# Variants of a minibinder against a GNAT acetyltransferase

The target was an acetyltransferase (GNAT) domain-containing protein from Bacillota.

Target sequence: MVGSRIIGSVRAYEENNTCKVGKLIVHPDYENKGIATRLMSELEARFQHCKRYELYTGFKSERNLYLYDKLGYRKFKTIEVHDHLSFVYLEKYR

Starting binder sequence: QKFTAIELANEYIQEGEPPSKERRQFYLDFFKKLEGRSRREIFEAALELLLKPAKGYTMLFIKVPSENQ

In silico complex, binder last:
């Protein structure tokens, strides 16, 4: 019998008409196959009543930053949380 | 390719609110234990962290068939 396994995941919650997106990950064997884009599109559709989407990612995560830029997210702040670890906050308005 | 705990934290810490100092240390400690592991092992560990209950979250998954699931 064949089961299933998760190769991509994302989660979100809503606060004050803002969708707070987090934990977007994709299995390394399935990178560059549109999985992250598909997850983000489905998530945004489920929260299409929200006026704003917000997330953060590590400052050095070039792949994530490129992805979010292509999806229409814009940087709005950066915080340093540890030596060499900074989070870049991104937002998108509907 | 091997990743430090800081590099892993940059890649995998994505929450809707800024993590507290204690939560940040938890993530750094978590990823420290994963240094030297394969990218596949790191993905599975990060997925396990995501699947811990976080009431109030909407979660979405993409799945594929597996013989060993």

Every structure here was computed, and every statement about binding is a prediction from a modelled interface rather than a measurement.

## Trial 1: F43->W/A54->Q

The double swap F43->W/A54->Q left the modelled interaction about as strong as in the starting design. In the binder's third helix, F43 lay against target I7, I25, V26, H27 and P28, and the larger tryptophan covered the same residues. In the following loop, A54 had only grazed target R11, whereas glutamine reached it with a hydrogen bond.

Farther away, binder L60 gained a hydrogen bond to target S9, while binder A9 and I13 lost their packing against target L85 and Y56, respectively. The patch around position 43 seemed able to accept either aromatic ring. The starting design remained the reference, the design against which the next variant was judged.

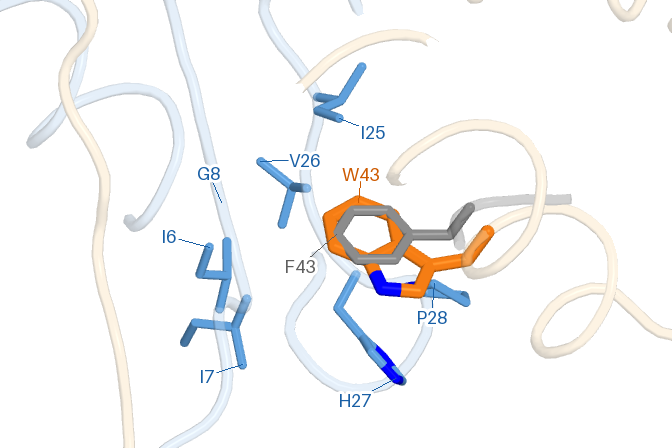
Binder swap F43->W, with the old side chain in gray, the new one in orange, and target residues including I7, I25, V26, H27 and P28 in blue. Only one of the repeated predictions is pictured each time, with dashes for its possible hydrogen bonds; the text goes by what most predictions agree on, which may be fewer bonds.

## Trial 2: R24->K

R24->K made no appreciable difference to the modelled interaction. Arginine at this position in the binder's second helix had rested against target V81, which the shorter lysine hardly reached. Binder A9 and I13 also lost some packing. Exchanging one long, positive side chain for another apparently mattered little here, and the reference was unchanged.

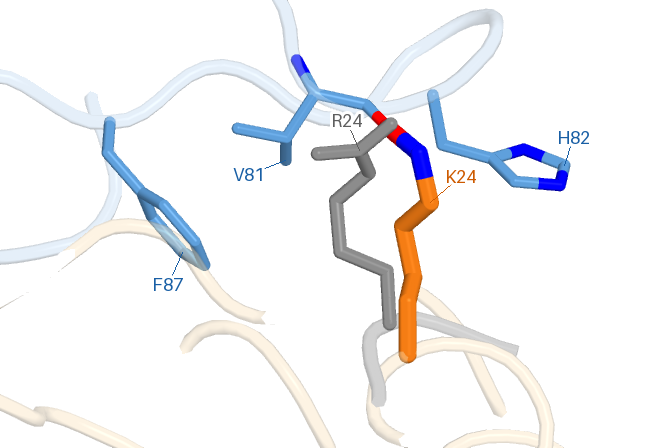
Binder swap R24->K beside target V81, H82 and F87.

## Trial 3: R24->T/Y57->R

With R24->T/Y57->R, the modelled interaction got stronger. Threonine kept the contact with target V81 using a much shorter side chain. Nearby, binder P19 now also met V81, and binder Q25 formed a hydrogen bond to target H82, although binder I6 and I13 gave up some packing. A compact residue at 24 may have let its neighbours settle against this part of the target.

In the loop before the binder's strand, Y57 had lain across target R11, A12 and Y13. Arginine lost the A12 contact and put a positive charge near R11, hardly an obvious benefit, but this trial alone could not separate the swaps. Both were carried into the new reference.

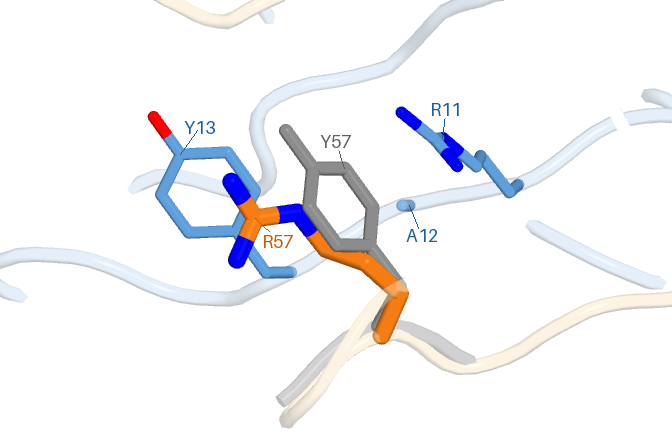
Binder swap Y57->R with target R11, A12 and Y13.

## Trial 4: R57->Y

The modelled interaction held steady after the reversal R57->Y. Tyrosine recovered the contact with target A12 and removed the like-charge pairing with target R11, to no evident advantage. Since this variant differed from the start only by R24->T, the threonine probably accounted for the previous gain. The reference kept R57.

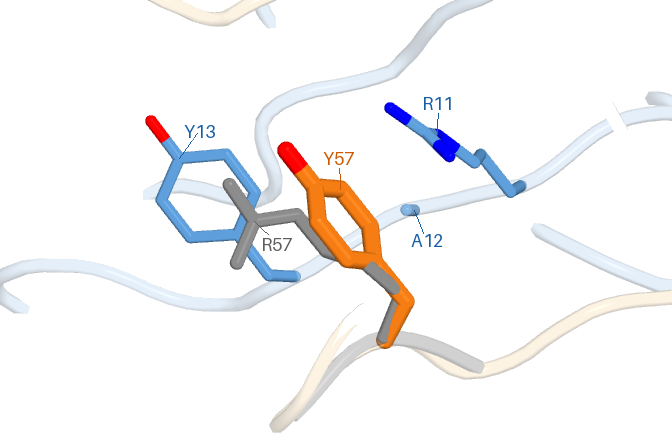
Binder swap R57->Y next to target R11, A12 and Y13.

## Trial 5: E11->Y/R57->M

Combining E11->Y/R57->M weakened the modelled interaction. In the reference, E11 on the binder's first helix touched target S61 and hydrogen-bonded to it. Tyrosine left S61 and leaned on target N64, keeping the existing backbone hydrogen bond there. Methionine at 57 covered target R11, A12 and Y13, much as tyrosine had.

The loop after the first helix also loosened, as binder E15 and G16 lost their main-chain bonds to target Y56 and V21. Given the tolerance already seen at 57, the swap at 11 was the likelier cause, though it was not tested alone. Neither swap was kept.

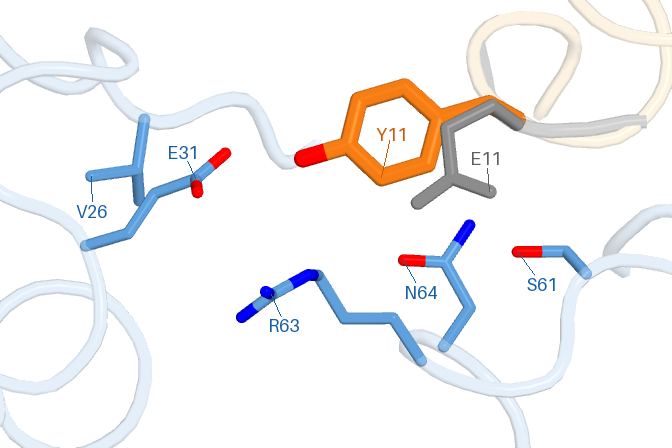
Binder swap E11->Y among target residues including S61, R63 and N64.

## Trial 6: Q25->V/L60->Q

Q25->V/L60->Q also gave a weaker modelled interaction. Valine in the binder's second helix could not make glutamine's hydrogen bond to target H82. On the binder's strand, L60 had nestled against target V10, E42 and L43. Glutamine preserved the backbone pairing with V10 and added hydrogen bonds to target E42 and R46, while trading contact with target L43 for L39.

An amide must shed water to enter a partly hydrophobic site, and the new bonds may not have repaid that cost. The lost H82 bond could equally have contributed, as could main-chain bonds lost at binder E15 and G16. The reference stood.

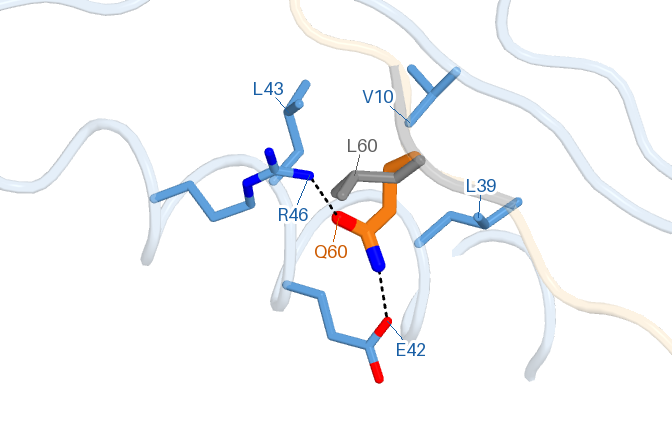
Binder swap L60->Q with target V10, L39, E42, L43 and R46.

## Trial 7: G56->L

After G56->L, the modelled interaction got weaker. The contacts did not explain this: either residue in this binder loop only brushed target A12 and Y13, and binder E15 even gained a salt bridge to target R11. Glycine can adopt backbone angles that are costly for leucine, so the approach to the strand may have needed that freedom. G56 was retained.

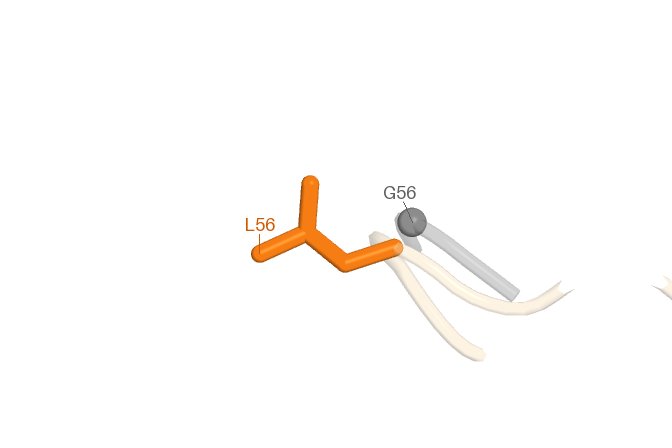
Binder swap G56->L, with no target residue near enough to be drawn.

## Trial 8: E17->M/T24->W

The modelled interaction weakened with E17->M/T24->W. Binder loop residue E17 had formed a salt bridge with target R11 and rested on target Y13. Methionine did neither, keeping only the backbone hydrogen bond to target Y56. Tryptophan at 24 lay against target H82 and L85 instead of V81.

Binder N10 also lost hydrogen bonds to the backbone of target G58 and F59, suggesting that the bulky ring might have disturbed the seating of the first helix. Lost charge and added bulk could not be told apart, and both swaps were dropped.

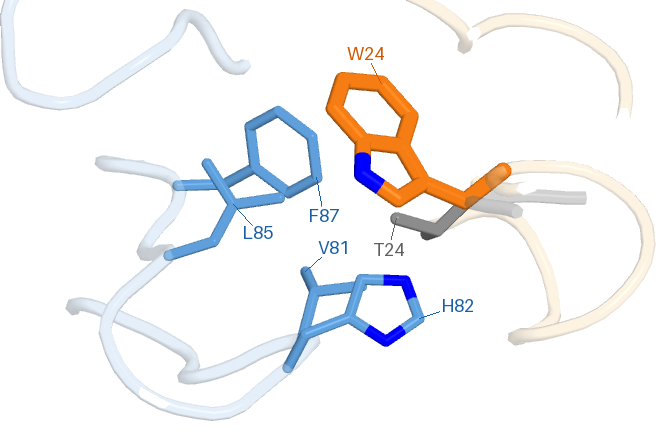
Binder swap T24->W near target V81, H82, L85 and F87.

## Trial 9: A46->D/F61->V

A46->D/F61->V left the modelled interaction essentially level. A46, in the binder's third helix, had scarcely reached target I25, and aspartate formed a salt bridge with target K23. On the binder's strand, valine kept F61's contact with target I6 but lost the one with target S9.

Elsewhere, the binder's first helix gained some contacts, while others, including the bond from binder Q25 to target H82, disappeared. The swaps may have offset one another, or each may have mattered little. The reference did not change.

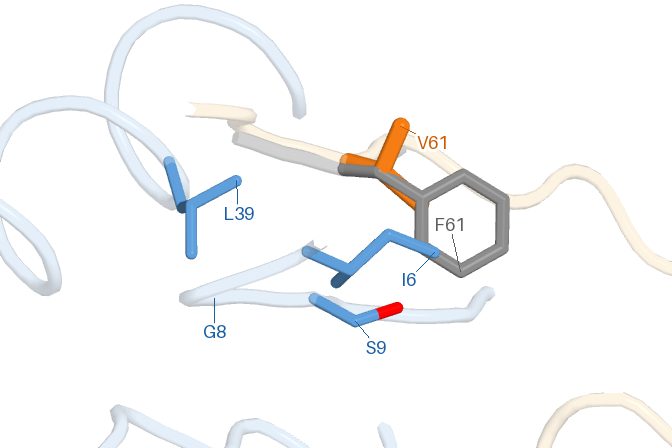
Binder swap F61->V alongside target I6, G8, S9 and L39.

## Trial 10: L47->Y/T58->G

With L47->Y/T58->G, the modelled interaction became far weaker. L47 on the binder's third helix had fitted against target I6 and I25, but tyrosine, despite its size, made only glancing contact. T58 had paired its backbone with target A12 and set its side chain against target F47, and glycine lost both interactions.

Branched residues such as threonine favor an extended strand, so glycine may have let this end fray. A rigid phenol may also have suited the two isoleucines less well than leucine did. Either swap could have dominated, and neither was carried forward.

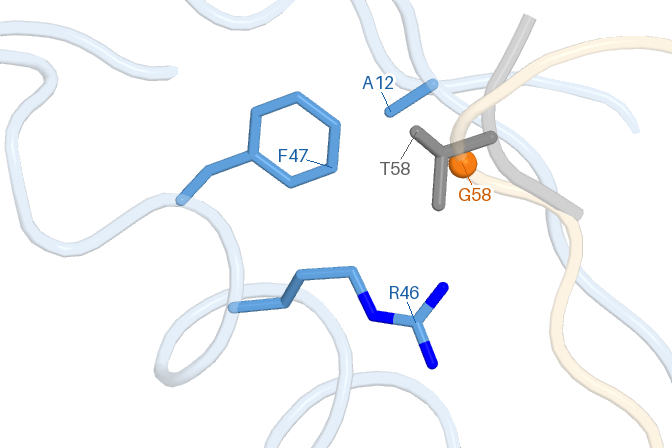
Binder swap T58->G with target A12, R46 and F47.

## Trial 11: E15->G

The single swap E15->G strengthened the modelled interaction. In the loop after the binder's first helix, glutamate had made a salt bridge with target K23 and lain against target Y56. Glycine gave up both and kept just the main-chain hydrogen bond to Y56.

The contacts alone therefore offered no explanation. Possibly glycine relieved strain or crowding in a loop that held the target largely through its backbone. This variant became the reference.

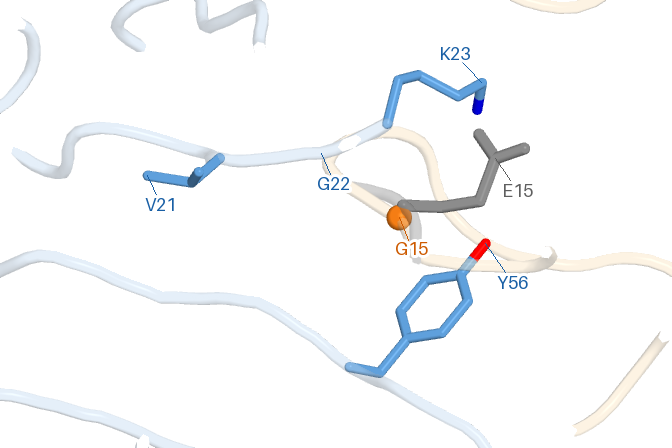
Binder swap E15->G beside target V21, G22, K23 and Y56.

## Trial 12: E17->D

Shortening the side chain through E17->D had little effect on the modelled interaction. In the new reference, binder E17 formed salt bridges with target R11 and K23 and touched target Y13. Aspartate retained the R11 bridge and the backbone bond to target Y56 but lost the rest. The glutamate's extra reach thus appeared dispensable, although E17 stayed in the reference.

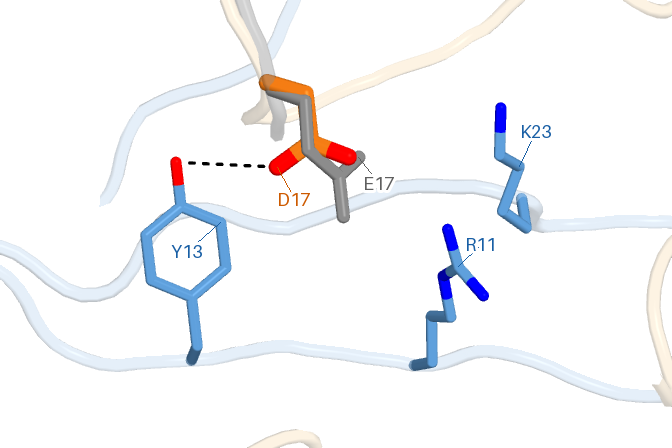
Binder swap E17->D with target R11, Y13 and K23.

## Trial 13: F43->Q/R57->M

F43->Q/R57->M produced a much weaker modelled interaction. Of the target patch that binder F43 had covered, I7 and I25 through P28, glutamine reached only P28. Methionine at 57 extended that position's packing from target Y13 to R11 and A12, while binder E17 lost its hold on R11 and Y13.

Removing the ring from a largely hydrophobic surface was the most plausible cause, consistent with tryptophan having been tolerated there. However, M57 had also appeared in the weaker variant of trial 5 and was never tested alone, so it could have shared the blame. The reference was kept.

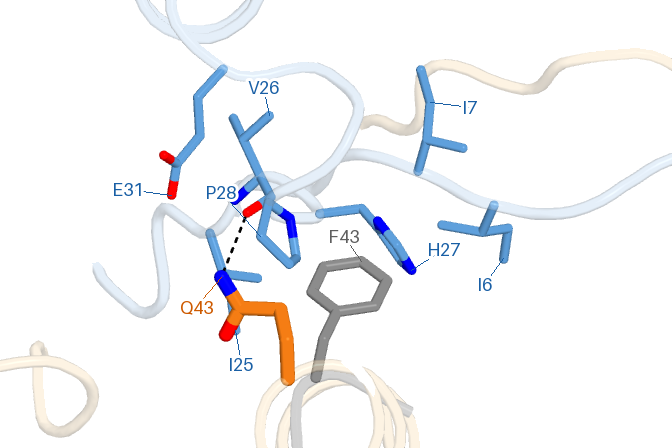
Binder swap F43->Q facing target residues including I7, I25, V26, H27 and P28.

## Trial 14: P19->M/L28->N

The modelled interaction got weaker with P19->M/L28->N. Methionine in the binder's loop touched the same target residues as proline, Y56, V81 and F87, but lacked the ring that restrains the backbone. In the second helix, asparagine lost leucine's packing against target H82 and only skimmed target L85. The hydrogen bond from binder Q25 to H82 went too. A more mobile loop, a poorer grip on H82, or both could have been responsible, and the pair was set aside.

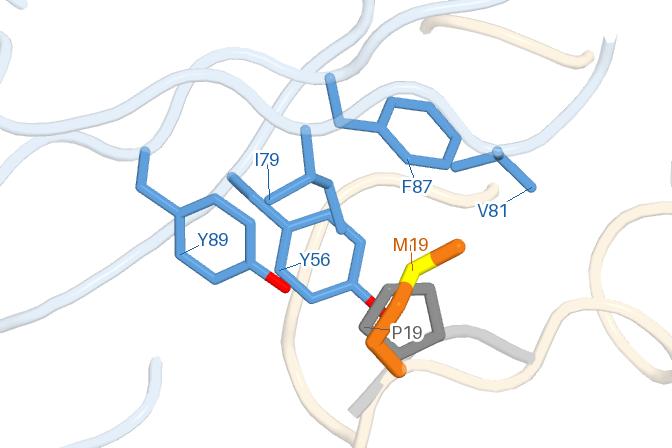
Binder swap P19->M with target Y56, I79, V81, F87 and Y89.

## Trial 15: R57->Y

Repeated with G15 in place, R57->Y again left the modelled interaction about the same. Arginine had rested on target Y13, close to the like charge of target R11. Tyrosine spread across R11, A12 and Y13, and binder S66 picked up contact with target G3. As before, broader packing at 57 brought no clear predicted benefit, and R57 remained.

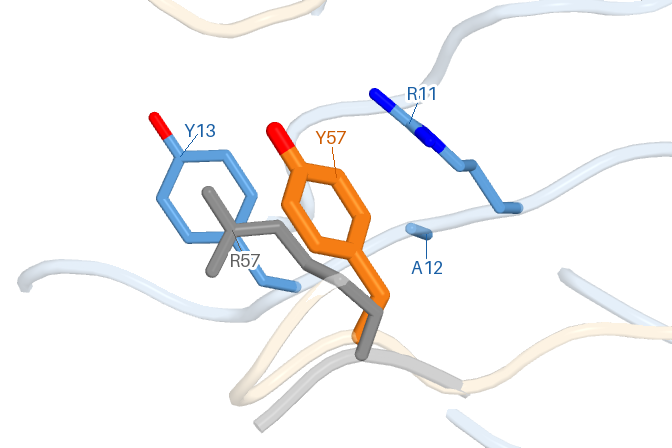
Binder swap R57->Y against target R11, A12 and Y13.

## Trial 16: A46->Y

A46->Y made the modelled interaction stronger. Where alanine on the binder's third helix had fallen almost short of target I25, tyrosine lay against it, joining binder F43, L47 and L50 around that side chain. Binder L50 gained a backbone hydrogen bond to target R11, and binder I6 and N10 gained packing against target H84 and L85. Binder E17 lost its salt bridge to R11, and binder I62 its contact with target I35.

The ring probably helped by covering hydrophobic surface that alanine had left open. Aspartate here had engaged target K23 instead, with no net gain, though it had come with another swap. Y46 was carried forward.

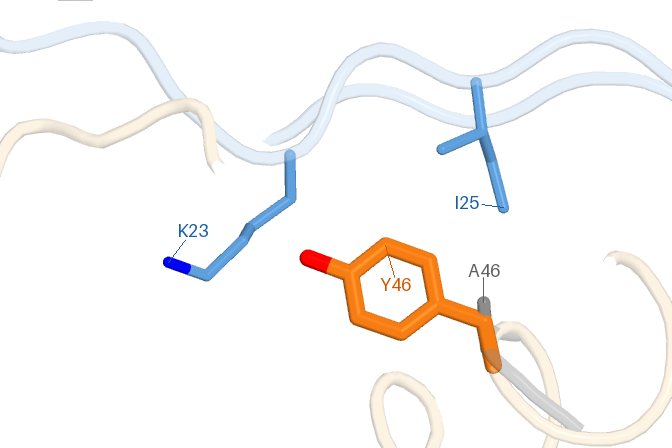
Binder swap A46->Y beside target K23 and I25.

## The final design and what the target wants

The best design overall carried E15->G/R24->T/A46->Y/Y57->R. Its modelled interaction was far stronger than that of the start, and its interface was predicted with confidence.

Final binder sequence: QKFTAIELANEYIQGGEPPSKERTQFYLDFFKKLEGRSRREIFEAYLELLLKPAKGRTMLFIKVPSENQ

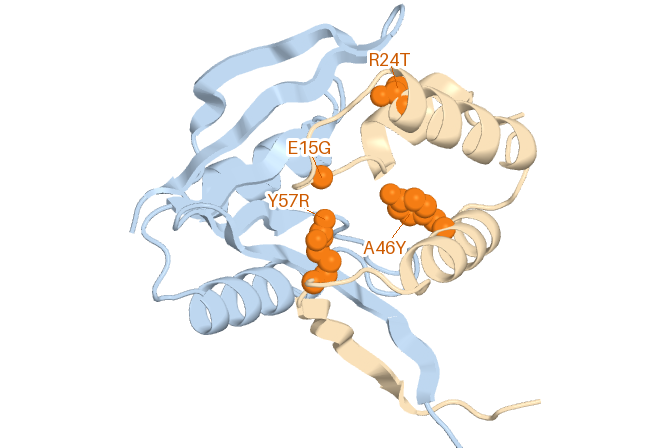
The whole final complex, with the target in pale blue, the binder in pale orange and the side chains that differ from the start as orange spheres.

In the models, binder residues 58 to 64 formed a strand paired with the target's backbone from R5 to A12, with hydrophobic L60, I62 and V64 resting on the adjoining surface. Beside it, the predictions favored aromatic rings at binder positions 43 and 46 and leucine at 47, gathered around target I25. Binder R39 and R40, never varied, bordered this patch with salt bridges to target E31 and D29.

Across the rest of the site, binder N10 and the loop from Q14 to E17 supplied hydrogen bonds, many involving the backbone. Here the predictions favored glycine at 15 and compact threonine at 24, and accepted either acidic residue at 17. The best designs also kept binder E11 near target S61, P19 against target Y56 and F87, and Q25 and L28 on target H82. Binder position 57 took arginine or tyrosine about equally well.

The predictions argued directly against leucine in place of binder G56. With less certainty, because the swaps came in pairs, they disfavored polar residues at 28, 43 and 60, large aromatics at 11, 24 and 47, methionine at 17, 19 and 57, valine at 25, and glycine at the start of the strand.